Student: Which surface of the target does the binder cover? The target is a Nudix hydrolase domain-containing protein from Pseudomonadota, possibly just one domain of it.

Target sequence: MLGPALTTFIKKALMRTRPASRLLIMSPDQRLLLFRFTHRDDALAGRSYWATPGGGVEDGESFSEAALRELREETGIVRASPGPEVAQRTFTMLLPNGETVLADERFFIIHVDHEETDFSGWSANEKRVIHDHRWWSQEALALARETIYPRELLLELMSAR

Starting 63-residue minibinder: IAQLRAIGLSEDEITEILDRLERRGKPARVRYRADDGSLIRAFLDRDGELTVQRIPAEALRRR

This is the structural model for those sequences.
């Protein structure tokens, strides 16, 4: 039987990295599109937060390709390039399925011509957990009492444009 | 530690960041300029959970 210390070591050594691309979608009015996630019947049950559009990188996909795919799927917007990566975050993240992973998130800024978006392309899972969207000014984002993930980085990147 | 390695820091850079976090305790925040010019921010919360942010040198230039 494996001891507790050895079992913990094996779990840490087996933690997979989950690559993801995140989108700072900026309107001409300098507002950032965020989605509101509300979890009810998965490992994150009871959590509600605002976060950027985006998602996991699929097999055979680059971070840039995932950014463009998620942009199309979540907003209907098509681009040839997402531009350069503007930030990276790494942290331990609990997934809805209960798995803990090392998140590796890469951020891209997408400037759009208007705030009208097409949400018909959301996956079944997205339709289940995404309950709202909002275009946030920098001031509103700074002052909001809701959980916004990751607030401070988003504020910084909005200022850098 | 894994968060720092995932962003591609050298072992010397990782050691320096960890030393600074240890001296500050929990919670702690450290800003570090990586050898490639990137800005690294390491956040250690009260429970010992580490979040790392990297802003590439190119993204630090304002337009």
């Amino acid at each position: 039987m494996l001891g507790p210390a050895l079992t913990t070591f094996i779990k840490k050594a087996l933690m997979r990295t989950r690559p993801a691309s995140r989108l700072l979608i900026m309107s001409p009015d300098q507002r950032l599109l965020l989605f509101r996630f509300t979890h009810r019947d998965d490992a994150l049950a009871g959590r509600s937060y605002w976060a950027t559009p985006g998602g996991g990188v699929e097999d055979g996909e680059s971070f840039s390709e995932a950014a463009l795919r998620e942009l199309r799927e979540e907003t209907g917007i098509v681009r040839a390039s997402p531009g350069p990566e503007v930030a990276q975050r790494t942290f331990t993240m609990l997934l809805p399925n209960g798995e803990t992973v090392l998140a590796d998130e890469r951020f891209f800024i997408i400037h759009v011509d208007h705030e009208e978006t097409d949400f018909s392309g959301w996956s079944a899972n997205e339709k289940r957990v995404i309950h709202d969207h909002r275009w946030w000014s920098q001031e509103a984002l700074a002052l909001a009492r809701e959980t916004i993930y990751p607030r401070e980085l988003l504020l910084e990147l909005m200022s850098a444009r | 530690i894994a968060q720092l390695r995932a962003i591609g820091l050298s072992e010397d850079e990782i050691t320096e960041i960890l030393d600074r976090l240890e001296r500050r305790g929990k919670p702690a925040r450290v800003r570090y300029r990586a050898d490639d010019g990137s800005l690294i921010r390491a956040f250690l919360d009260r429970d010992g959970e580490l979040t790392v942010q990297r802003i590439p040198a190119e993204a630090l230039r304002r337009r």

Tutor: It covers an exposed strand edge, around the target's Val86 to Thr92, and a neighbouring helix bearing Glu152, Leu153 and Glu156. The binder's third strand pairs with that edge, and its first helix lies alongside. Every structure and outcome here is computed, not measured.

Student: What happens when the binder takes R29Q, F43L, V52T and P56V?

Tutor: This candidate is a poorer predicted binder, so the start remains the working design. Gln29 gives up the salt bridge to the target's Glu152, which position 43 only grazes either way. Thr52 gains a hydrogen bond to the target's Thr90, and Val56 a backbone one to Val86. The lost bridge may outweigh these, but no change is isolated.

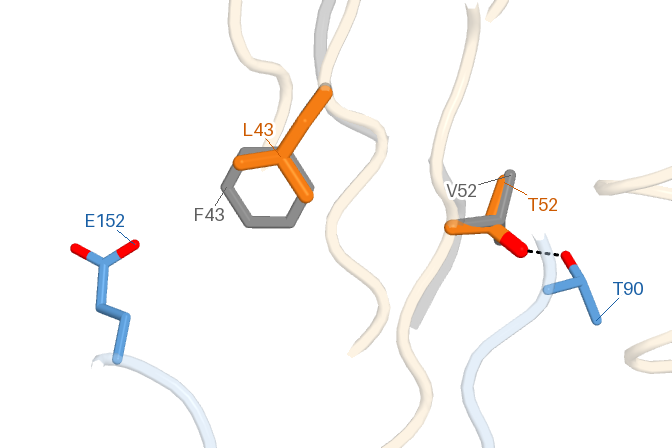
V52T and F43L near the target's Thr90 and Glu152, with old side chains gray, new ones orange and target residues blue. Here and below, any dashes link polar atoms that lie close in one sampled model; the discussion ignores those that don't recur across predictions.

Student: How about R41N with R54F?

Tutor: Predicted binding is about the same, and neither is kept. Position 41 loses its salt bridge to the target's Glu156, though the binder's Arg31 takes over. Phe54 cannot bridge to the target's Glu85, but still lies against Gln88 and pairs with its backbone. Both original bridges appear dispensable.

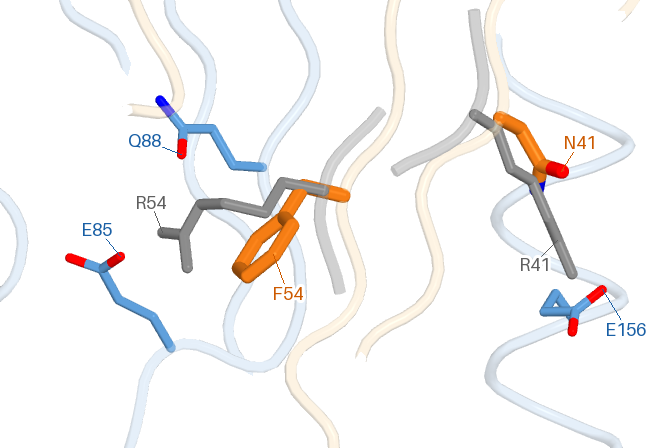
R54F and R41N with the target's Glu85, Gln88 and Glu156.

Student: And R54N with I55K, both on the third strand?

Tutor: That is a far poorer predicted binder, with no reliable placement on the target. Arg54 paired with the target's Gln88, and Ile55 rested on Leu153 and Glu156. Lysine may spoil that hydrophobic contact, and asparagine is less suited to strands; either could be responsible.

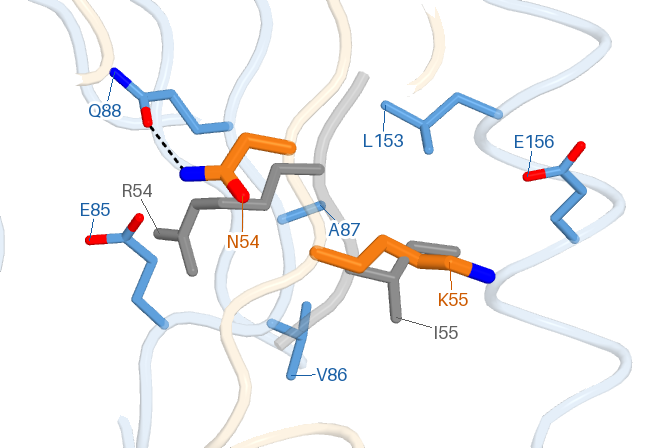
R54N and I55K beside the target's Glu85, Gln88, Leu153 and Glu156.

Student: What does P56S do, in the loop after that strand?

Tutor: It leaves predicted binding roughly level and is not adopted. Serine keeps proline's contact with the target's Val86 and, having a backbone NH and a hydroxyl, adds hydrogen bonds to its backbone. A looser loop might offset that gain.

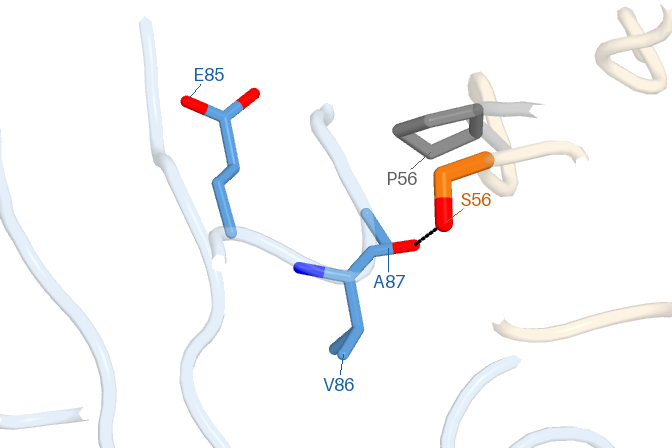
P56S beside the target's Glu85, Val86 and Ala87.

Student: What about Q53F and L60A?

Tutor: The candidate is a comparable predicted binder, so the working design stands. Phe53 meets the target's Arg89 and Leu153 as glutamine did, suggesting there is room for a ring. Neither residue at 60 holds on to the target.

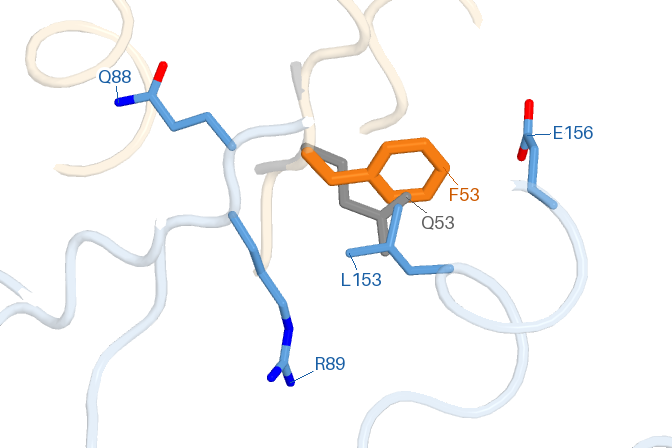
Q53F among the target's Gln88, Arg89, Leu153 and Glu156.

Student: And R41I, on the second strand?

Tutor: This is a better predicted binder and becomes the working design. Ile41 makes no lasting contact, Arg31 inherits the bridge to the target's Glu156, and Ile55 reaches its Leu157, while Arg29's bridge to Glu152 lapses. The same gains accompanied Asn41 without benefit, so contacts alone don't explain this. Branched isoleucine may steady the strand.

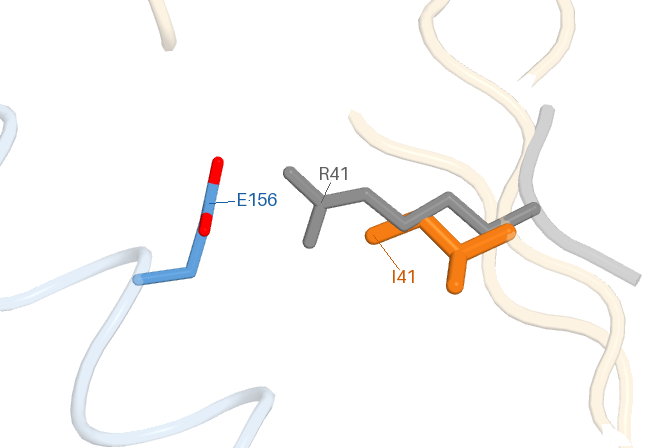
R41I near the target's Glu156.

Student: What comes of A6K, in the first helix?

Tutor: Predicted binding hardly moves, and Ala6 stays. Alanine only brushed the target, whereas lysine reaches its Thr90 and Asp104, though without a salt bridge. Arg29's bridge returns, but the binder's Ile7 loses Thr90, so this may be an even trade.

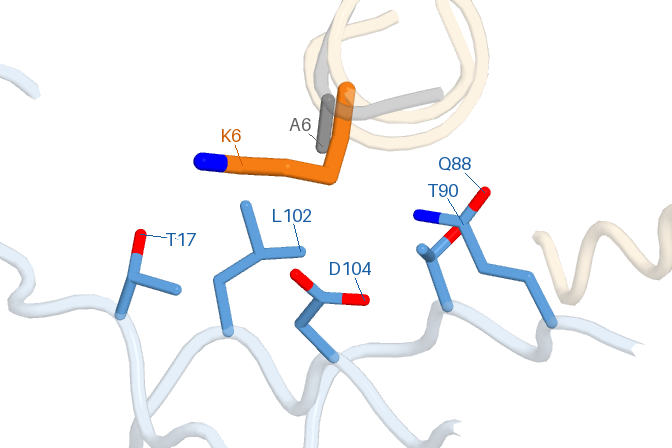
A6K with the target's Thr17, Gln88, Thr90, Leu102 and Asp104.

Student: Suppose V52A, R54K, P56V and L60I come together?

Tutor: They give a similar predicted binder and are set aside. Ala52 and Lys54 preserve backbone pairing with the target's Thr90 and Gln88, although the Glu85 bridge goes. Val56 bonds to the backbone of its Val86, and Ile60 skims Ala160. Backbone pairing is indifferent to charge, which may explain the tolerance.

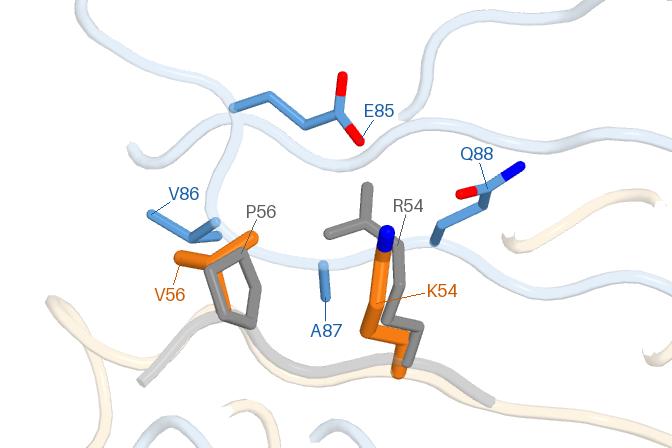
R54K and P56V along the target's Glu85 to Gln88.

Student: How do I7Y and T51R fare?

Tutor: They make a far poorer predicted binder, whose position on the target is uncertain. Ile7 sat against the target's Gln88 and Thr90, and Thr51 against Arg89 and Phe91. Tyrosine could crowd the strand edge, or the new arginine could repel Arg89.

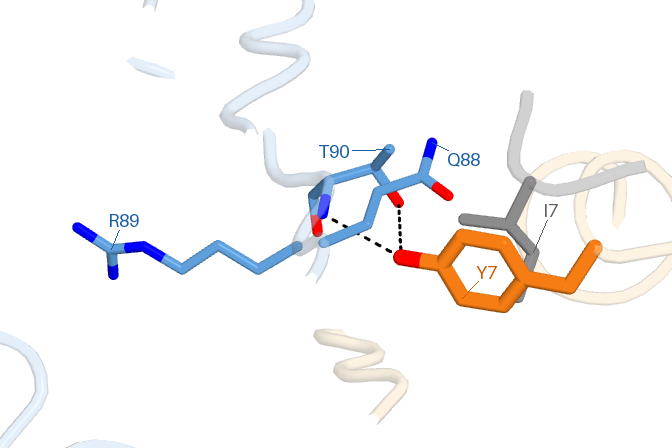
I7Y beside the target's Gln88, Arg89 and Thr90.

Student: What about Q53L and A59V?

Tutor: The predicted binding is essentially unchanged, so the working design stays. Leu53 still touches the target's Arg89 and Leu153, and Val59 its Val86. Hydrophobic side chains suit those neighbours, but reach no new ones. Elsewhere, the binder's Arg29 and Phe43 engage Glu152.

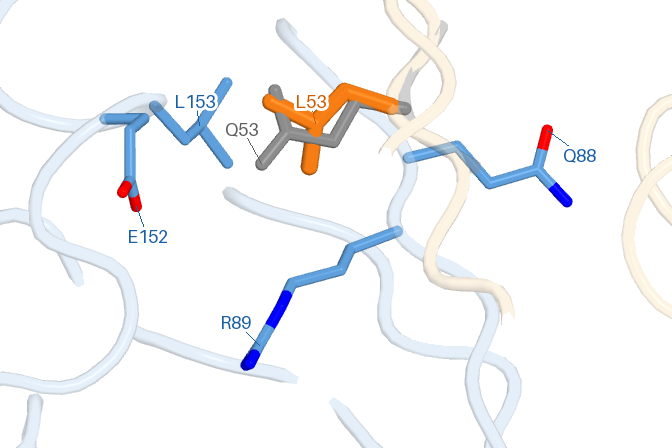
Q53L with the target's Gln88, Arg89, Glu152 and Leu153.

Student: And A6K, F43L, Q53L and A59V combined?

Tutor: Together they yield a better predicted binder, and all are carried forward. Lys6 now spreads across the target's Thr17, Thr90, Leu102 and Asp104. Leu43 and Leu53 both reach its Glu152, Ile41 meets Glu156, and Val59 stays on Val86. These side chains may fit better as a group. F43L is the only change absent from the level candidates, but it is never tested alone.

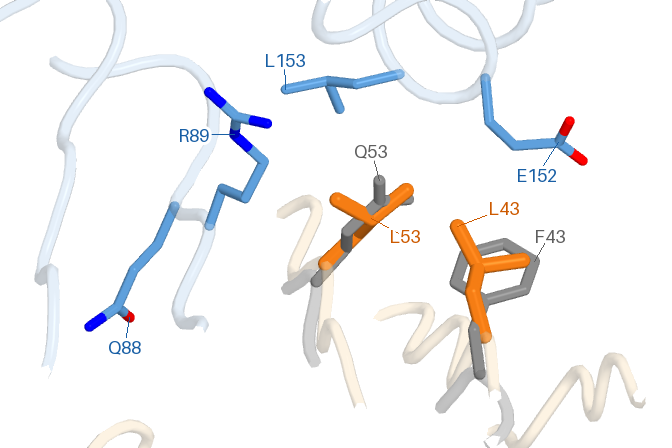
Q53L and F43L near the target's Arg89, Glu152 and Leu153.

Student: What do I1M and R61A do?

Tutor: The result is a better predicted binder, which takes over as the working design. Neither position has a persistent contact with the target, before or after, so the interface offers no explanation. An effect on the binder's own fold is possible.

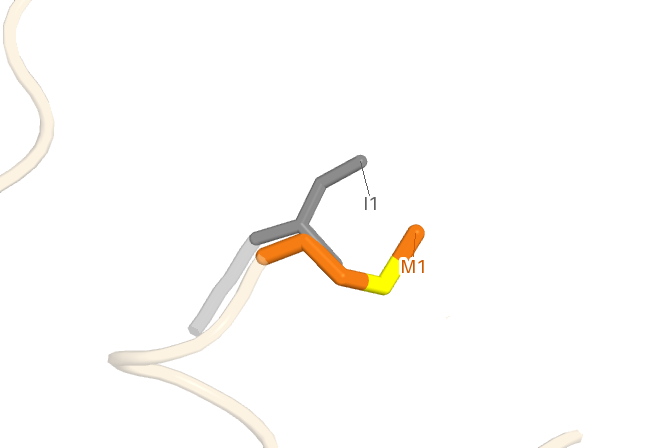
I1M, with no target residue close enough to be drawn.

Student: How about L43F with L50H?

Tutor: This candidate is a much poorer predicted binder and is dropped. Phe43 still touches the target's Glu152, and His50, like leucine, only skirts Thr90 to Thr92. But the binder shifts, and its Gln3 lets go of Thr90 and Phe91. Earlier designs held their place with Phe43, so I suspect the more polar histidine, though it is not isolated.

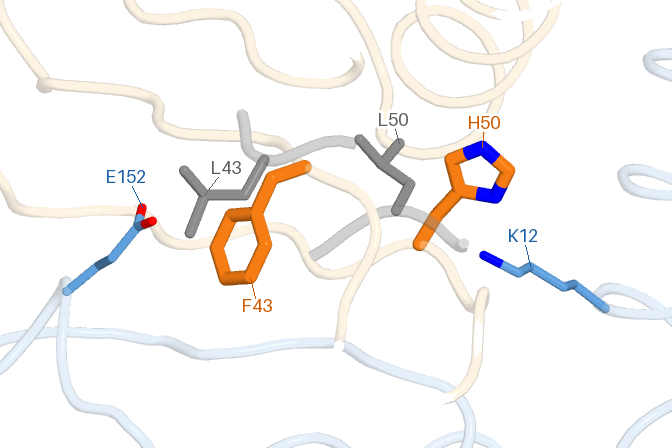
L50H and L43F with the target's Lys12 and Glu152.

Student: And Q3S with R62V?

Tutor: A far poorer predicted binder results, and neither is kept. Gln3 hydrogen-bonded to the target's Thr90 backbone and Thr92, and lay against Phe91 and Leu102. Serine merely grazes Ala13. Position 62 is marginal before and after, so losing glutamine's reach is the likelier cause.

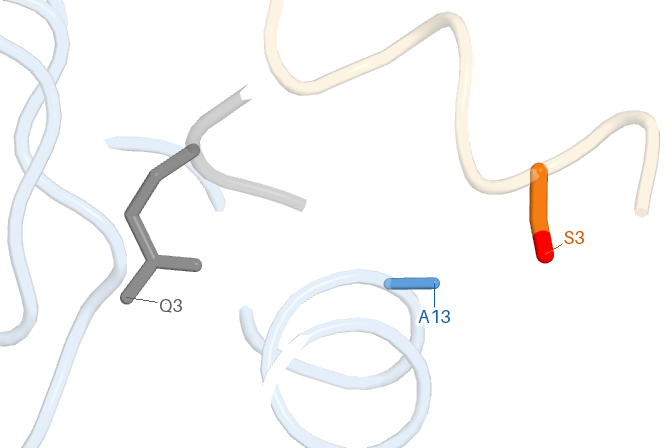
Q3S near the target's Ala13, with the old binder laid onto the new pose.

Student: What happens with A2L and R31Y?

Tutor: The pair makes a poorer predicted binder, leaving the working design in place. Leu2 makes firmer contact than alanine, against the target's Lys12 and Leu102, but the binder's Gln3 loses Leu102. Uncharged Tyr31 forfeits the bridge to Glu156. Either loss could matter.

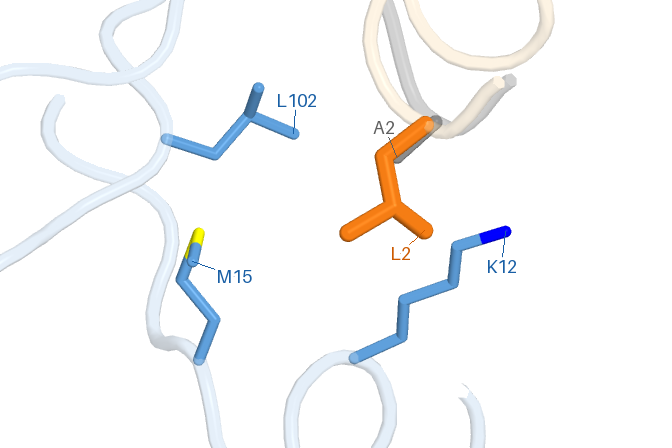
A2L with the target's Lys12, Met15 and Leu102.

Student: What about K6R and R54P?

Tutor: This is a far poorer predicted binder, for which no dependable complex emerges. Lys6 covered the patch around the target's Thr90 and Asp104, and Arg54 paired with Gln88. Proline lacks the backbone NH used in strand pairing, making it the main suspect, although arginine at 6 is not cleared.

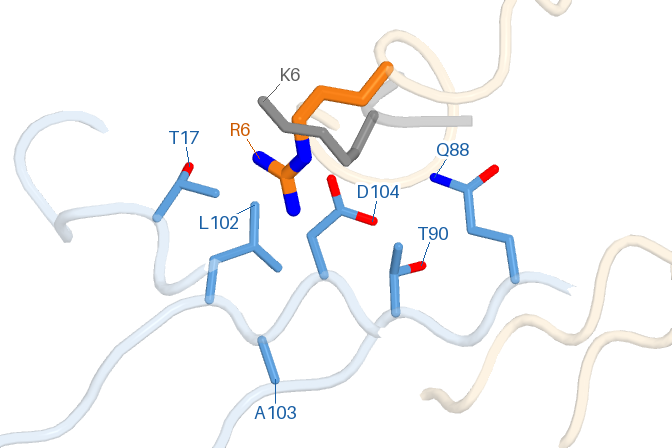
K6R near the target's Thr17, Thr90, Leu102 and Asp104, with the variant laid onto the earlier design's pose.

Student: And V52Q alone?

Tutor: It is a much poorer predicted binder and is not adopted. Gln52 retains the backbone bond to the target's Thr90, yet the binder's Gln3 loses Thr90 and Phe91. An earlier candidate tolerated alanine here, so the longer polar side chain may disturb how the first helix sits.

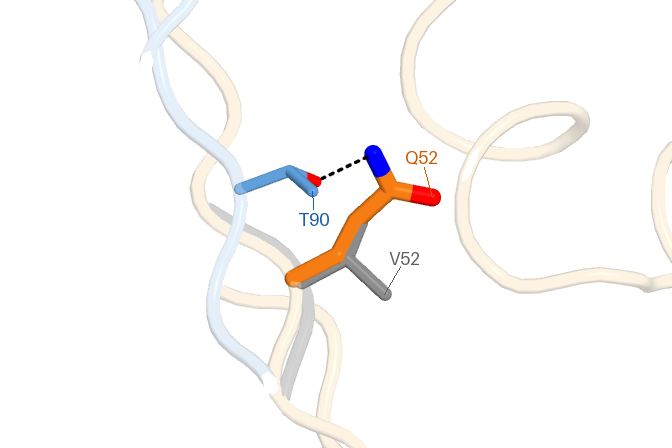
V52Q beside the target's Thr90.

Student: Which design comes out best?

Tutor: The one carrying I1M, A6K, R41I, F43L, Q53L, A59V and R61A. It is a far better predicted binder than the start, with a confidently modelled interface.

Final sequence: MAQLRKIGLSEDEITEILDRLERRGKPARVRYRADDGSLIIALLDRDGELTVLRIPAEVLARR

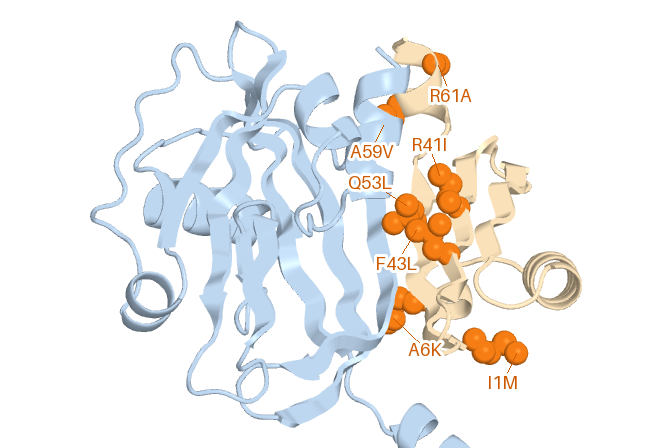
The final complex, with the target pale blue, the binder pale orange and side chains that differ from the start as orange spheres.

Student: So what does this target want from a binder?

Tutor: The predictions favor a strand whose positions 52 and 54 pair with the backbone of the target's Thr90 and Gln88. Position 52 suits a compact side chain such as valine, while 54 accepts arginine, lysine or phenylalanine. The binder's Gln3 supplies a long hydrogen-bonding side chain for the target's Thr90 and Thr92, with Lys6 and Ile7 covering the surface nearby and Thr51 against Arg89 and Phe91.

Against the target's helix, they favor aliphatic side chains at binder positions 41, 43, 53 and 55, with Arg29 and Arg31 bridging to Glu152 and Glu156. A small hydrophobic residue at 59 covers the target's Val86.

They argue against glutamine at 52. From combined changes, and so less surely, they also argue against shortening Gln3, proline at 54, charge at 55, histidine at 50, bulk at 7 or 51, and removing Arg29 or Arg31.